# Variants of a minibinder against a Listeria PhnB-like protein

The target was a PhnB-like domain-containing protein from Listeria.

Target sequence: MIQATVPYFTFDGEATEALDFYKKVFQAEITQMRYFHELEGFSGDKKQGKRILHARLTKDEKDLFYFSDTLEGETDAGNRLALAVNFSSEADFVHAFVLLSKTGTVEIPIQNTFWGAKYAKVIDHYSIDWHLNLENESTTKV

Starting binder sequence: QTAEAVIQEYTQRYAKKFSDEIFDKMAESLMDIYGDMMKKSKNGVVDADEFKARVQEIMVILEEEARRNQ

In silico complex, binder last:
Amino acid sequence: MIQATVPYFTFDGEATEALDFYKKVFQAEITQMRYFHELEGFSGDKKQGKRILHARLTKDEKDLFYFSDTLEGETDAGNRLALAVNFSSEADFVHAFVLLSKTGTVEIPIQNTFWGAKYAKVIDHYSIDWHLNLENESTTKV
Amino acid sequence: QTAEAVIQEYTQRYAKKFSDEIFDKMAESLMDIYGDMMKKSKNGVVDADEFKARVQEIMVILEEEARRNQ
């Protein structure tokens, strides 16, 4: 039995700023934040030591995302994966759309789908591809 | 024009016009007004004219705040 899967973001030194951004977008909390300099025996320079070894963003006691930085090398979001976020609140859906689209690119504007949901697609300024869904609580769950 | 199109228009219009603080206040106002009107709707459609009118009352305040901070 799989208990959970959690998207794991890897940045090239941007993770601290990304955590602050996504905390606001999803109205979540940073529940763990560990830097590379906290590792026993870490021998990197000061800049590498300030990079994120591991951090977590949590909402309602559920892990939403994990974060880390590389110590070296660039990272790339690619185009094979995107993240789908299902909102139960109209307000939370609009809030996330507005903040993601402020500095991102709206690929698909907010629209009604033929299955009775609201949907938008935004690529943010970290090149993360977001599918934002707001579904009706009608008969689709049963 | 739909309420959702109004949200998108305001977001793009003010993304670089407002400071992050004032933009966040606008985003919260859009969120609150849209959510309230959506809860009260019967068919999942928010009336665009009413939505825009409510938002514009808030925008008068936020635009004044932005002007003072220049």

Binding was never measured; all structures and outcomes described here are computed predictions.

## Trial 1: L30S

Carrying L30S, the binder was predicted to interact with the target far more weakly than the starting design, which remained the parent sequence. L30, in the binder's second helix, had only grazed target V94 and V98, yet with serine no reliable complex emerged. So large a loss from such light contact suggested that leucine also supported the binder's own hydrophobic packing, a role ill suited to a small polar residue.

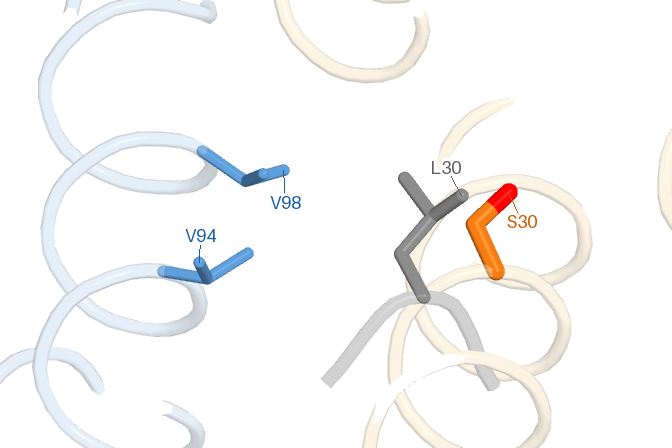
L30S beside target V94 and V98, with the old side chain in gray, the new one in orange and target residues in blue. Only one of the repeated predictions is pictured each time, with dashes for its possible hydrogen bonds; the text goes by what most predictions agree on, which may be fewer bonds.

## Trial 2: I7P

According to the structural model, I7P greatly decreased binding to the target. I7, in the binder's first helix, had rested against target V94 and F97, whereas the proline variant could not be placed with confidence. Proline lacks the backbone amide hydrogen that a helix needs, so it probably distorted the helix as well as removing a hydrophobic contact. Isoleucine was retained.

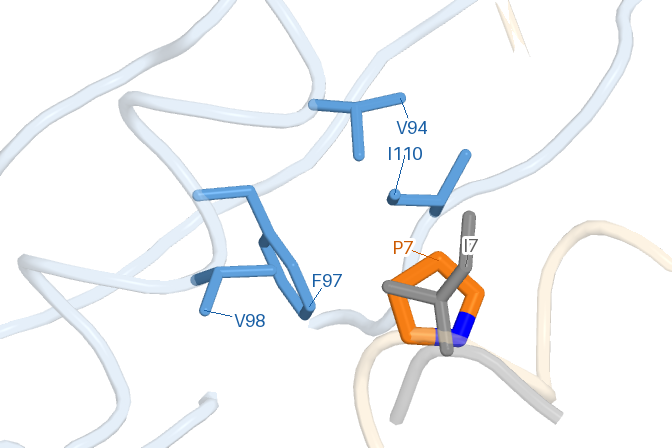
I7P with target V94, F97, V98 and I110.

## Trial 3: E28V

E28V made predicted binding stronger and joined the parent sequence. In the binder's second helix, E28 had made no consistent contact with the target. Valine brushed target H95, and the neighboring binder residue A27 gained packing against target L99. An uncharged, nonpolar side chain may have helped this stretch settle against the target helix.

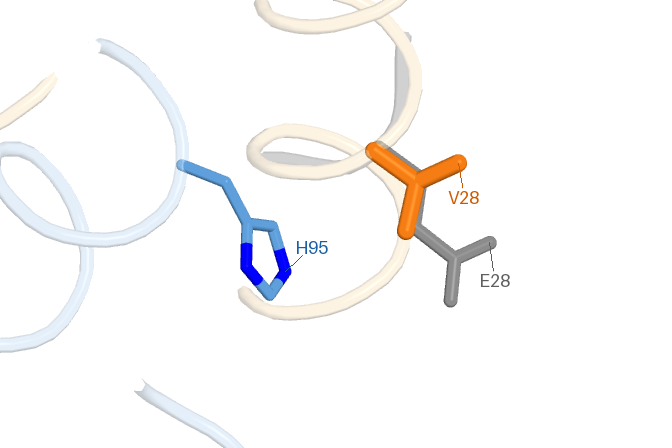
E28V near target H95.

## Trial 4: T11Y

Under T11Y, computed affinity for the target went down sharply, and the mutation was dropped. T11, in the binder's first helix, had fitted against target V98 and S101; with tyrosine, there was no convincing bound arrangement. The likely cause was crowding, since a space that suits threonine may not admit a large aromatic ring.

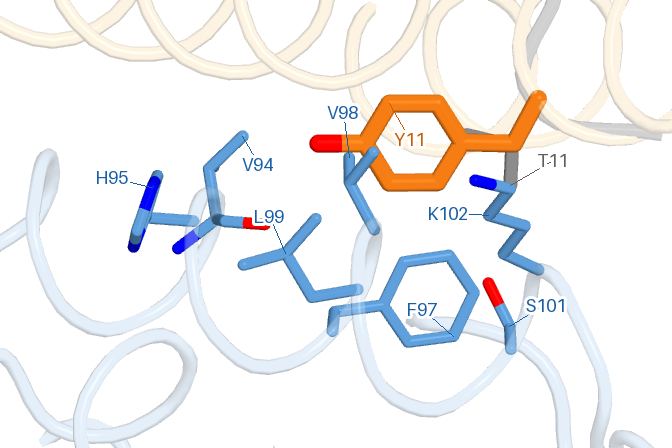
T11Y laid onto the parent's pose, among target residues including F97, V98, S101 and K102.

## Trial 5: D20E

If tested, D20E would be expected to come out behind the parent sequence. D20, in the binder's second helix, had formed a salt bridge with target K102, but glutamate paired with target K24 instead. The charge was unchanged, so the extra methylene group apparently steered the carboxylate away from the more useful partner. Aspartate stayed.

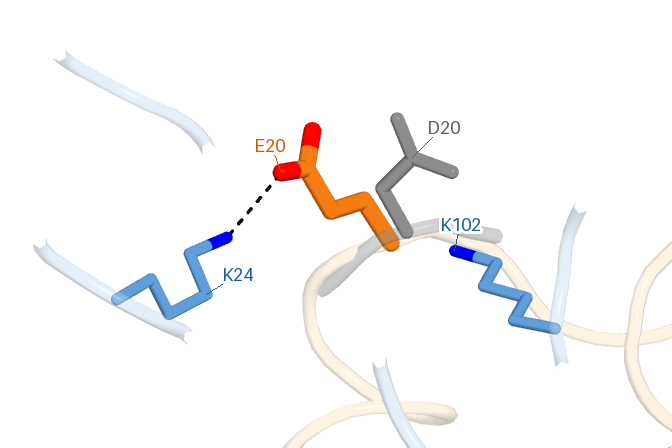
D20E with target K24 and K102.

## Trial 6: E4Y

With E4Y, the binder formed a weaker modelled interaction than the parent sequence did. E4, in the binder's first helix, had packed against target I110 and formed a salt bridge with K118. Tyrosine lay against target E90, V94, I110 and K118, and both it and binder Y34 gained hydrogen bonds to E90.

However, the bridge to K118 was gone, as were the packing of binder I7 on target F97, that of binder F23 on target L99, and the salt bridge from binder D24 to target K24. The local gains seemingly could not repay these losses, and E4 was kept.

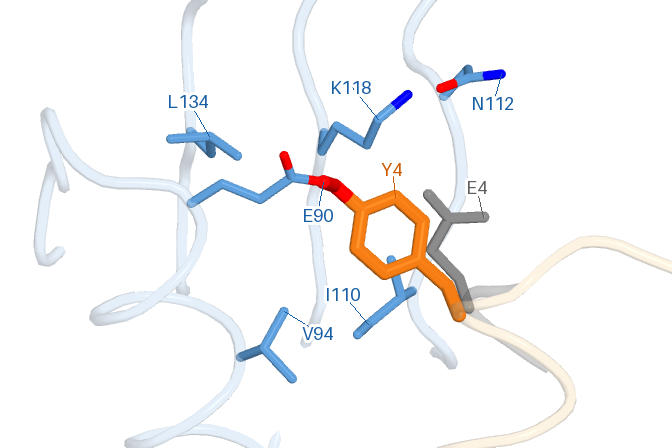
E4Y among target residues including E90, V94, I110 and K118.

## Trial 7: F23A

The structural model indicated that F23A decreased binding severely. F23, in the binder's second helix, had covered target V98, L99 and K102, and the alanine variant found no well-defined position on the target. A methyl group presumably left bare much of the nonpolar surface that the ring had buried. The mutation was discarded.

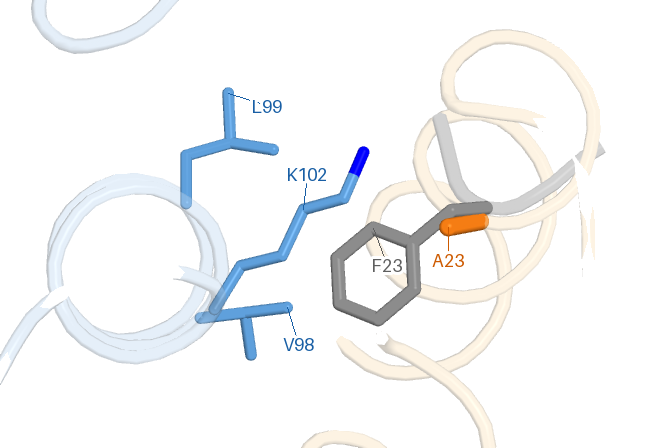
F23A laid onto the parent's pose, beside target V98, L99 and K102.

## Trial 8: L30G

L30G made predicted binding much weaker and was not kept. The binder's leucine had touched target V94 and V98 only lightly, but glycine, like serine, left no trustworthy complex. Glycine removes the side chain and makes a helix more flexible, so this result again pointed to a supporting role for L30.

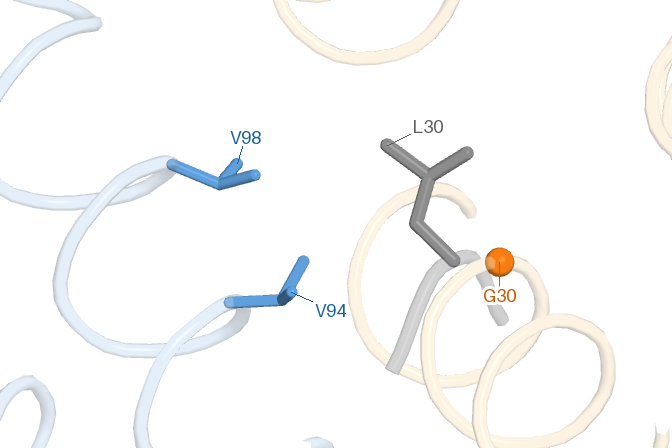
L30G next to target V94 and V98.

## Trial 9: F23L

Under F23L, modelled affinity fell steeply, so F23 remained. Where the binder's phenylalanine had packed against target V98, L99 and K102, leucine gave no dependable binding geometry. Taken with the alanine result, this suggested that hydrophobicity alone was insufficient and that the site favored the size and flat face of the ring.

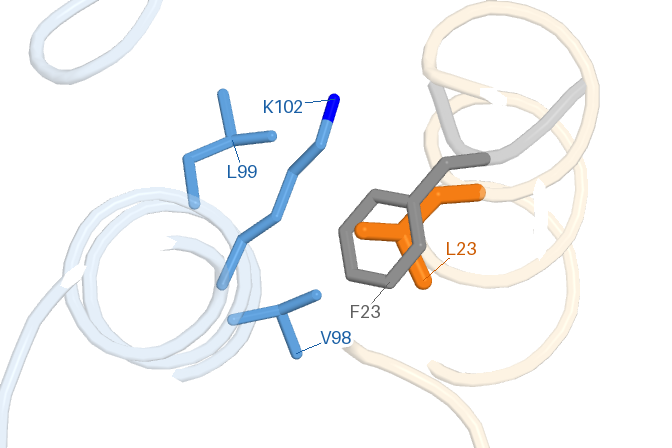
F23L with target V98, L99 and K102.

## Trial 10: Q8L

In a binding test, Q8L would be expected to finish far ahead of the parent sequence, and it was carried forward with E28V. Position 8, in the binder's first helix, packed against target F97 both before and after the mutation. Because the partner was unchanged, the gain probably came from the chemistry of the contact: leucine can cover an aromatic ring without the cost of drawing a polar amide out of water.

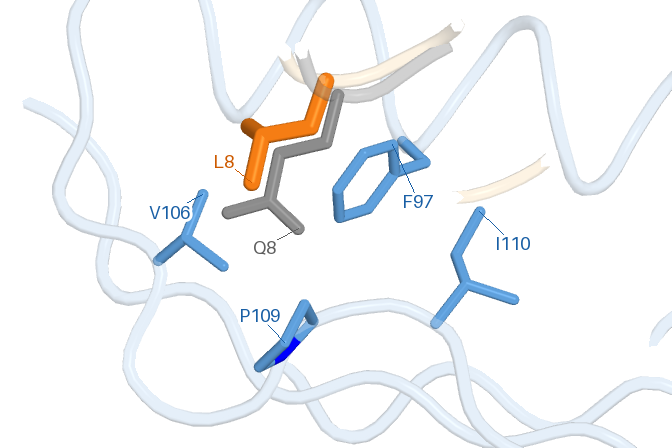
Q8L with target F97, V106, P109 and I110.

## Trial 11: E4I

Carrying E4I, the binder had a far weaker predicted interaction than the parent sequence. Binder E4 had combined packing on target I110 with a salt bridge to K118, and the isoleucine variant could not be reliably positioned. Both isoleucine and tyrosine offered nonpolar surface but no negative charge, which implied that the charge mattered here. Glutamate was retained.

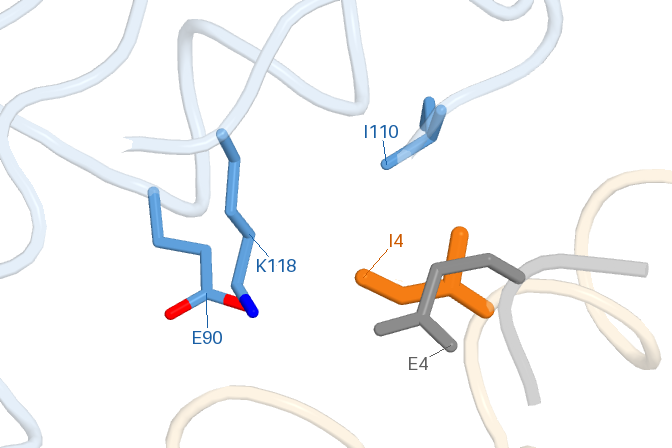
E4I near target E90, I110 and K118.

## Trial 12: Y34R

According to the structural model, Y34R greatly reduced binding, and it was set aside. Y34, in the binder's second helix, had lain against target E90 and V94. Arginine formed a salt bridge with E90 but brought its positive charge close to target K118, while binder E4 ended up near the similarly charged E90.

Binder I7, F23 and A27 also lost their packing on target F97, L99 and V98, respectively. Repulsion and poorer hydrophobic packing apparently outweighed the new ion pair.

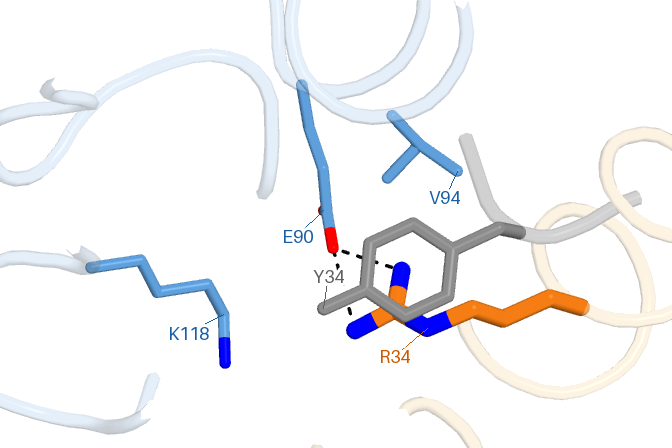
Y34R with target E90, V94 and K118.

## Trial 13: A15S

A15S made computed binding weaker, leaving the parent sequence unchanged. At this position in the binder's first helix, alanine and serine both sat against target K102, so the contacts did not explain the difference. Serine's lower helix propensity was one possible cause.

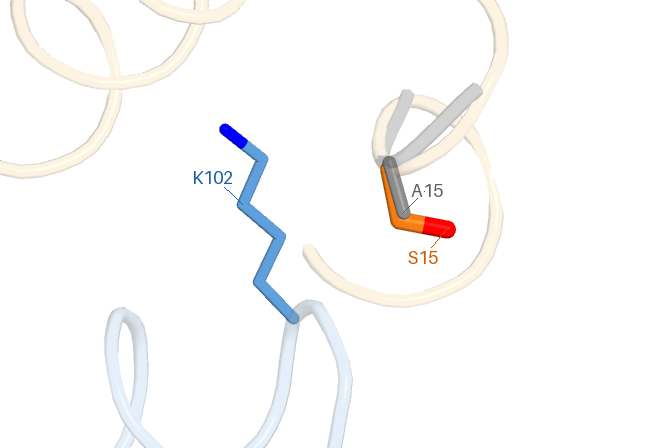
A15S beside target K102.

## Trial 14: L30F

Under L30F, predicted affinity went down. In the parent sequence, binder L30 by now packed against target V98, whereas phenylalanine only skimmed V94 and V98. The penalty was milder than with serine or glycine, as might be expected if the ring preserved hydrophobic bulk but fitted the space less well. Leucine stayed.

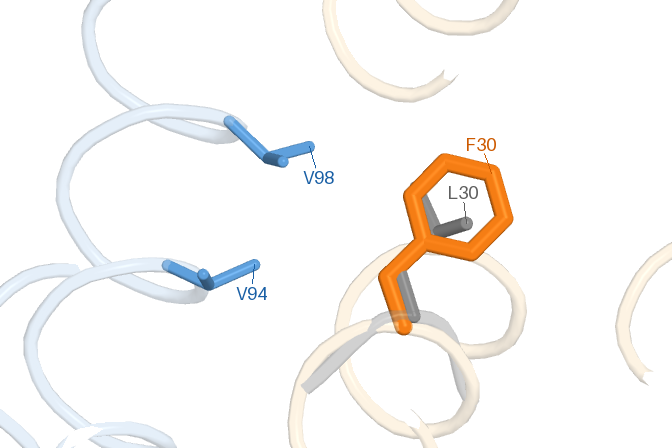
L30F with target V94 and V98.

## Trial 15: V28T

If tested, V28T would be expected to trail the parent sequence. Binder V28 had made glancing contact with target H95, which threonine did not maintain. The two side chains have nearly the same shape, with a hydroxyl replacing a methyl. Valine's advantage over both threonine and glutamate therefore suggested a preference for nonpolar character, and valine was kept.

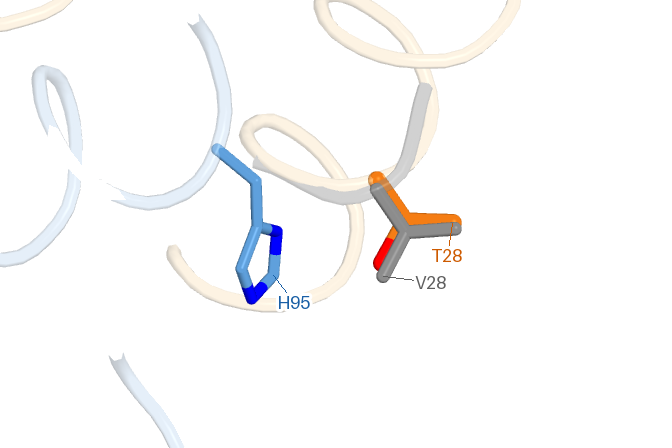
V28T near target H95.

## Trial 16: M31A

With M31A, the binder formed a stronger predicted interaction, and this variant became the parent sequence. M31, in the binder's second helix, had packed against target A91 and H95. Alanine kept those partners and also met V94. That a shorter side chain gained a partner suggested that methionine had been holding the helices apart, and that alanine allowed a closer fit.

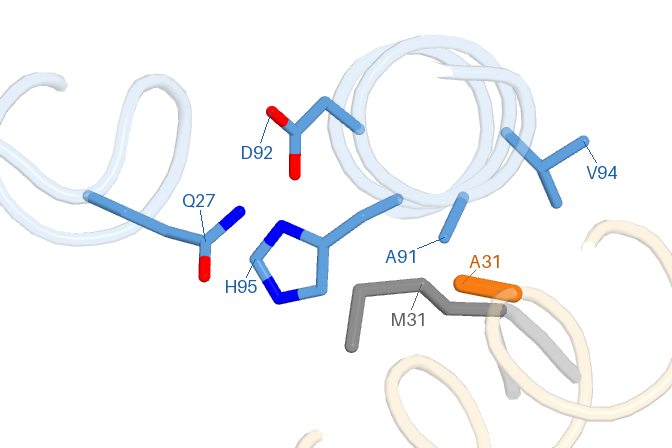
M31A among target residues including A91, V94 and H95.

## Trial 17: L30I

In the structural model, L30I left binding essentially unaffected. Binder L30 had rested on target V98, while isoleucine made only marginal contact with V94. Tolerance of this swap supported the idea that position 30 needed an aliphatic side chain of about leucine's size more than any particular target contact. The mutation was not carried forward.

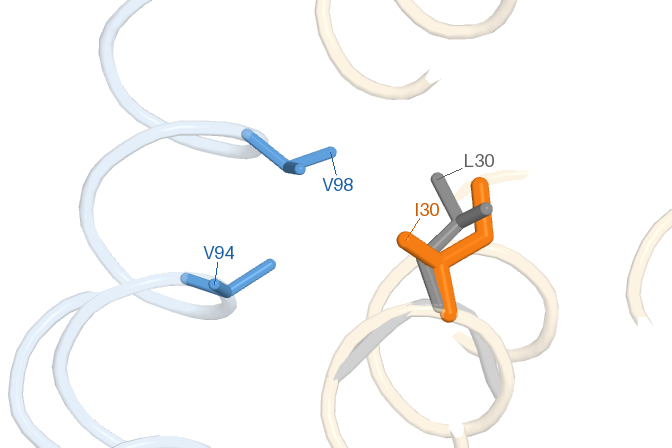
L30I beside target V94 and V98.

## Trial 18: A15Q

A15Q made no appreciable difference to predicted binding, so the binder kept A15. Glutamine lay against target K102 as alanine had, although binder T11 lost its packing on target V98. Glutamine and alanine both suit helices better than serine does, which could explain why this polar replacement was tolerated when A15S was not.

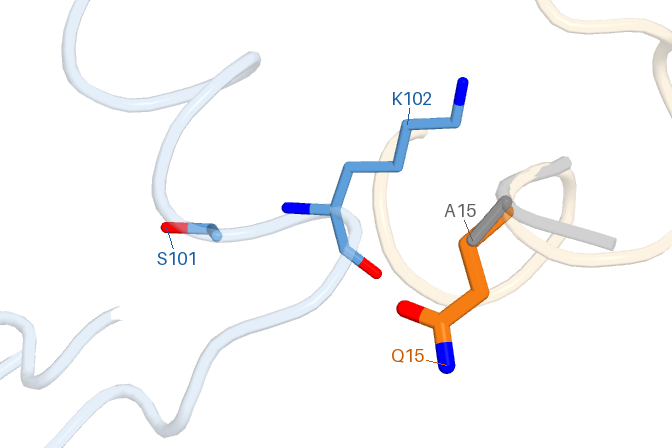
A15Q with target S101 and K102.

## Trial 19: A27G

Under A27G, computed affinity dropped sharply, and the mutation was rejected. A27, in the binder's second helix, had nestled against target V98 and L99; with glycine, no credible complex was obtained. Removing the methyl group probably both opened a gap in the hydrophobic interface and loosened the helix.

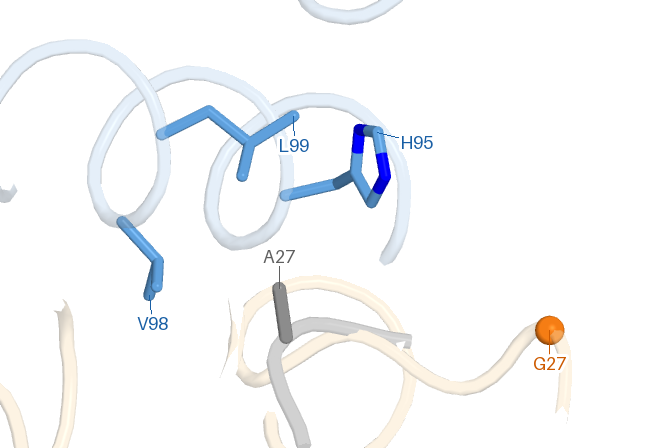
A27G laid onto the parent's pose, with target H95, V98 and L99.

## The final design and what the target favors

The best design overall carried Q8L+E28V+M31A. It was predicted to bind far better than the starting design, and its interface was modelled with confidence.

Final binder sequence: QTAEAVILEYTQRYAKKFSDEIFDKMAVSLADIYGDMMKKSKNGVVDADEFKARVQEIMVILEEEARRNQ

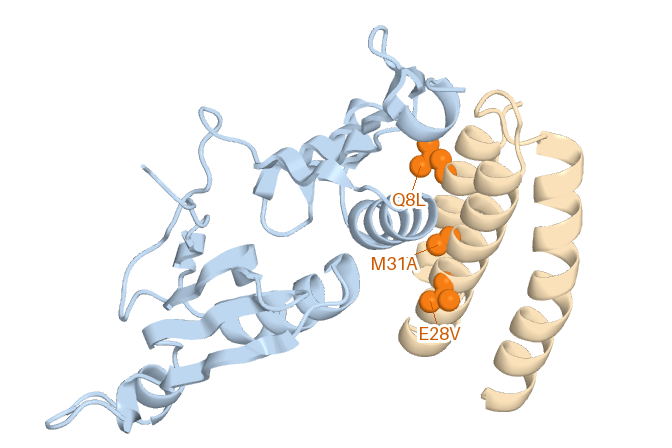
The whole final complex, with the target in pale blue, the binder in pale orange and the side chains of Q8L+E28V+M31A as orange spheres.

The predictions favored two binder helices fitted closely over the hydrophobic helical surface formed by target V94, F97, V98 and L99. On the binder's first helix, this meant aliphatic I7 and L8 against target F97, a compact T11 against V98 and S101, and a helix-friendly alanine or glutamine at position 15 beside K102. On the second, it meant aromatic F23 over target V98, L99 and K102, and aromatic Y34 over E90, V94 and K118. Between these rings, the binder did best with small alanines at 27 and 31, nonpolar valine at 28, and leucine or isoleucine at 30.

Around this core, acidic binder residues met target lysines: E4 with K118, D20 with K102, and D24 with K24. Binder D24 was never varied, nor was M38, which packed against target E90 and K118, so their importance remained untested.

The predictions argued against proline at binder position 7, glycine at 27 or 30, serine at 15 or 30, a bulky ring at 11 or 30, and smaller side chains at 23. They also disfavored removing the charge at 4, lengthening the acid at 20, and placing a positive charge at 34, next to target K118.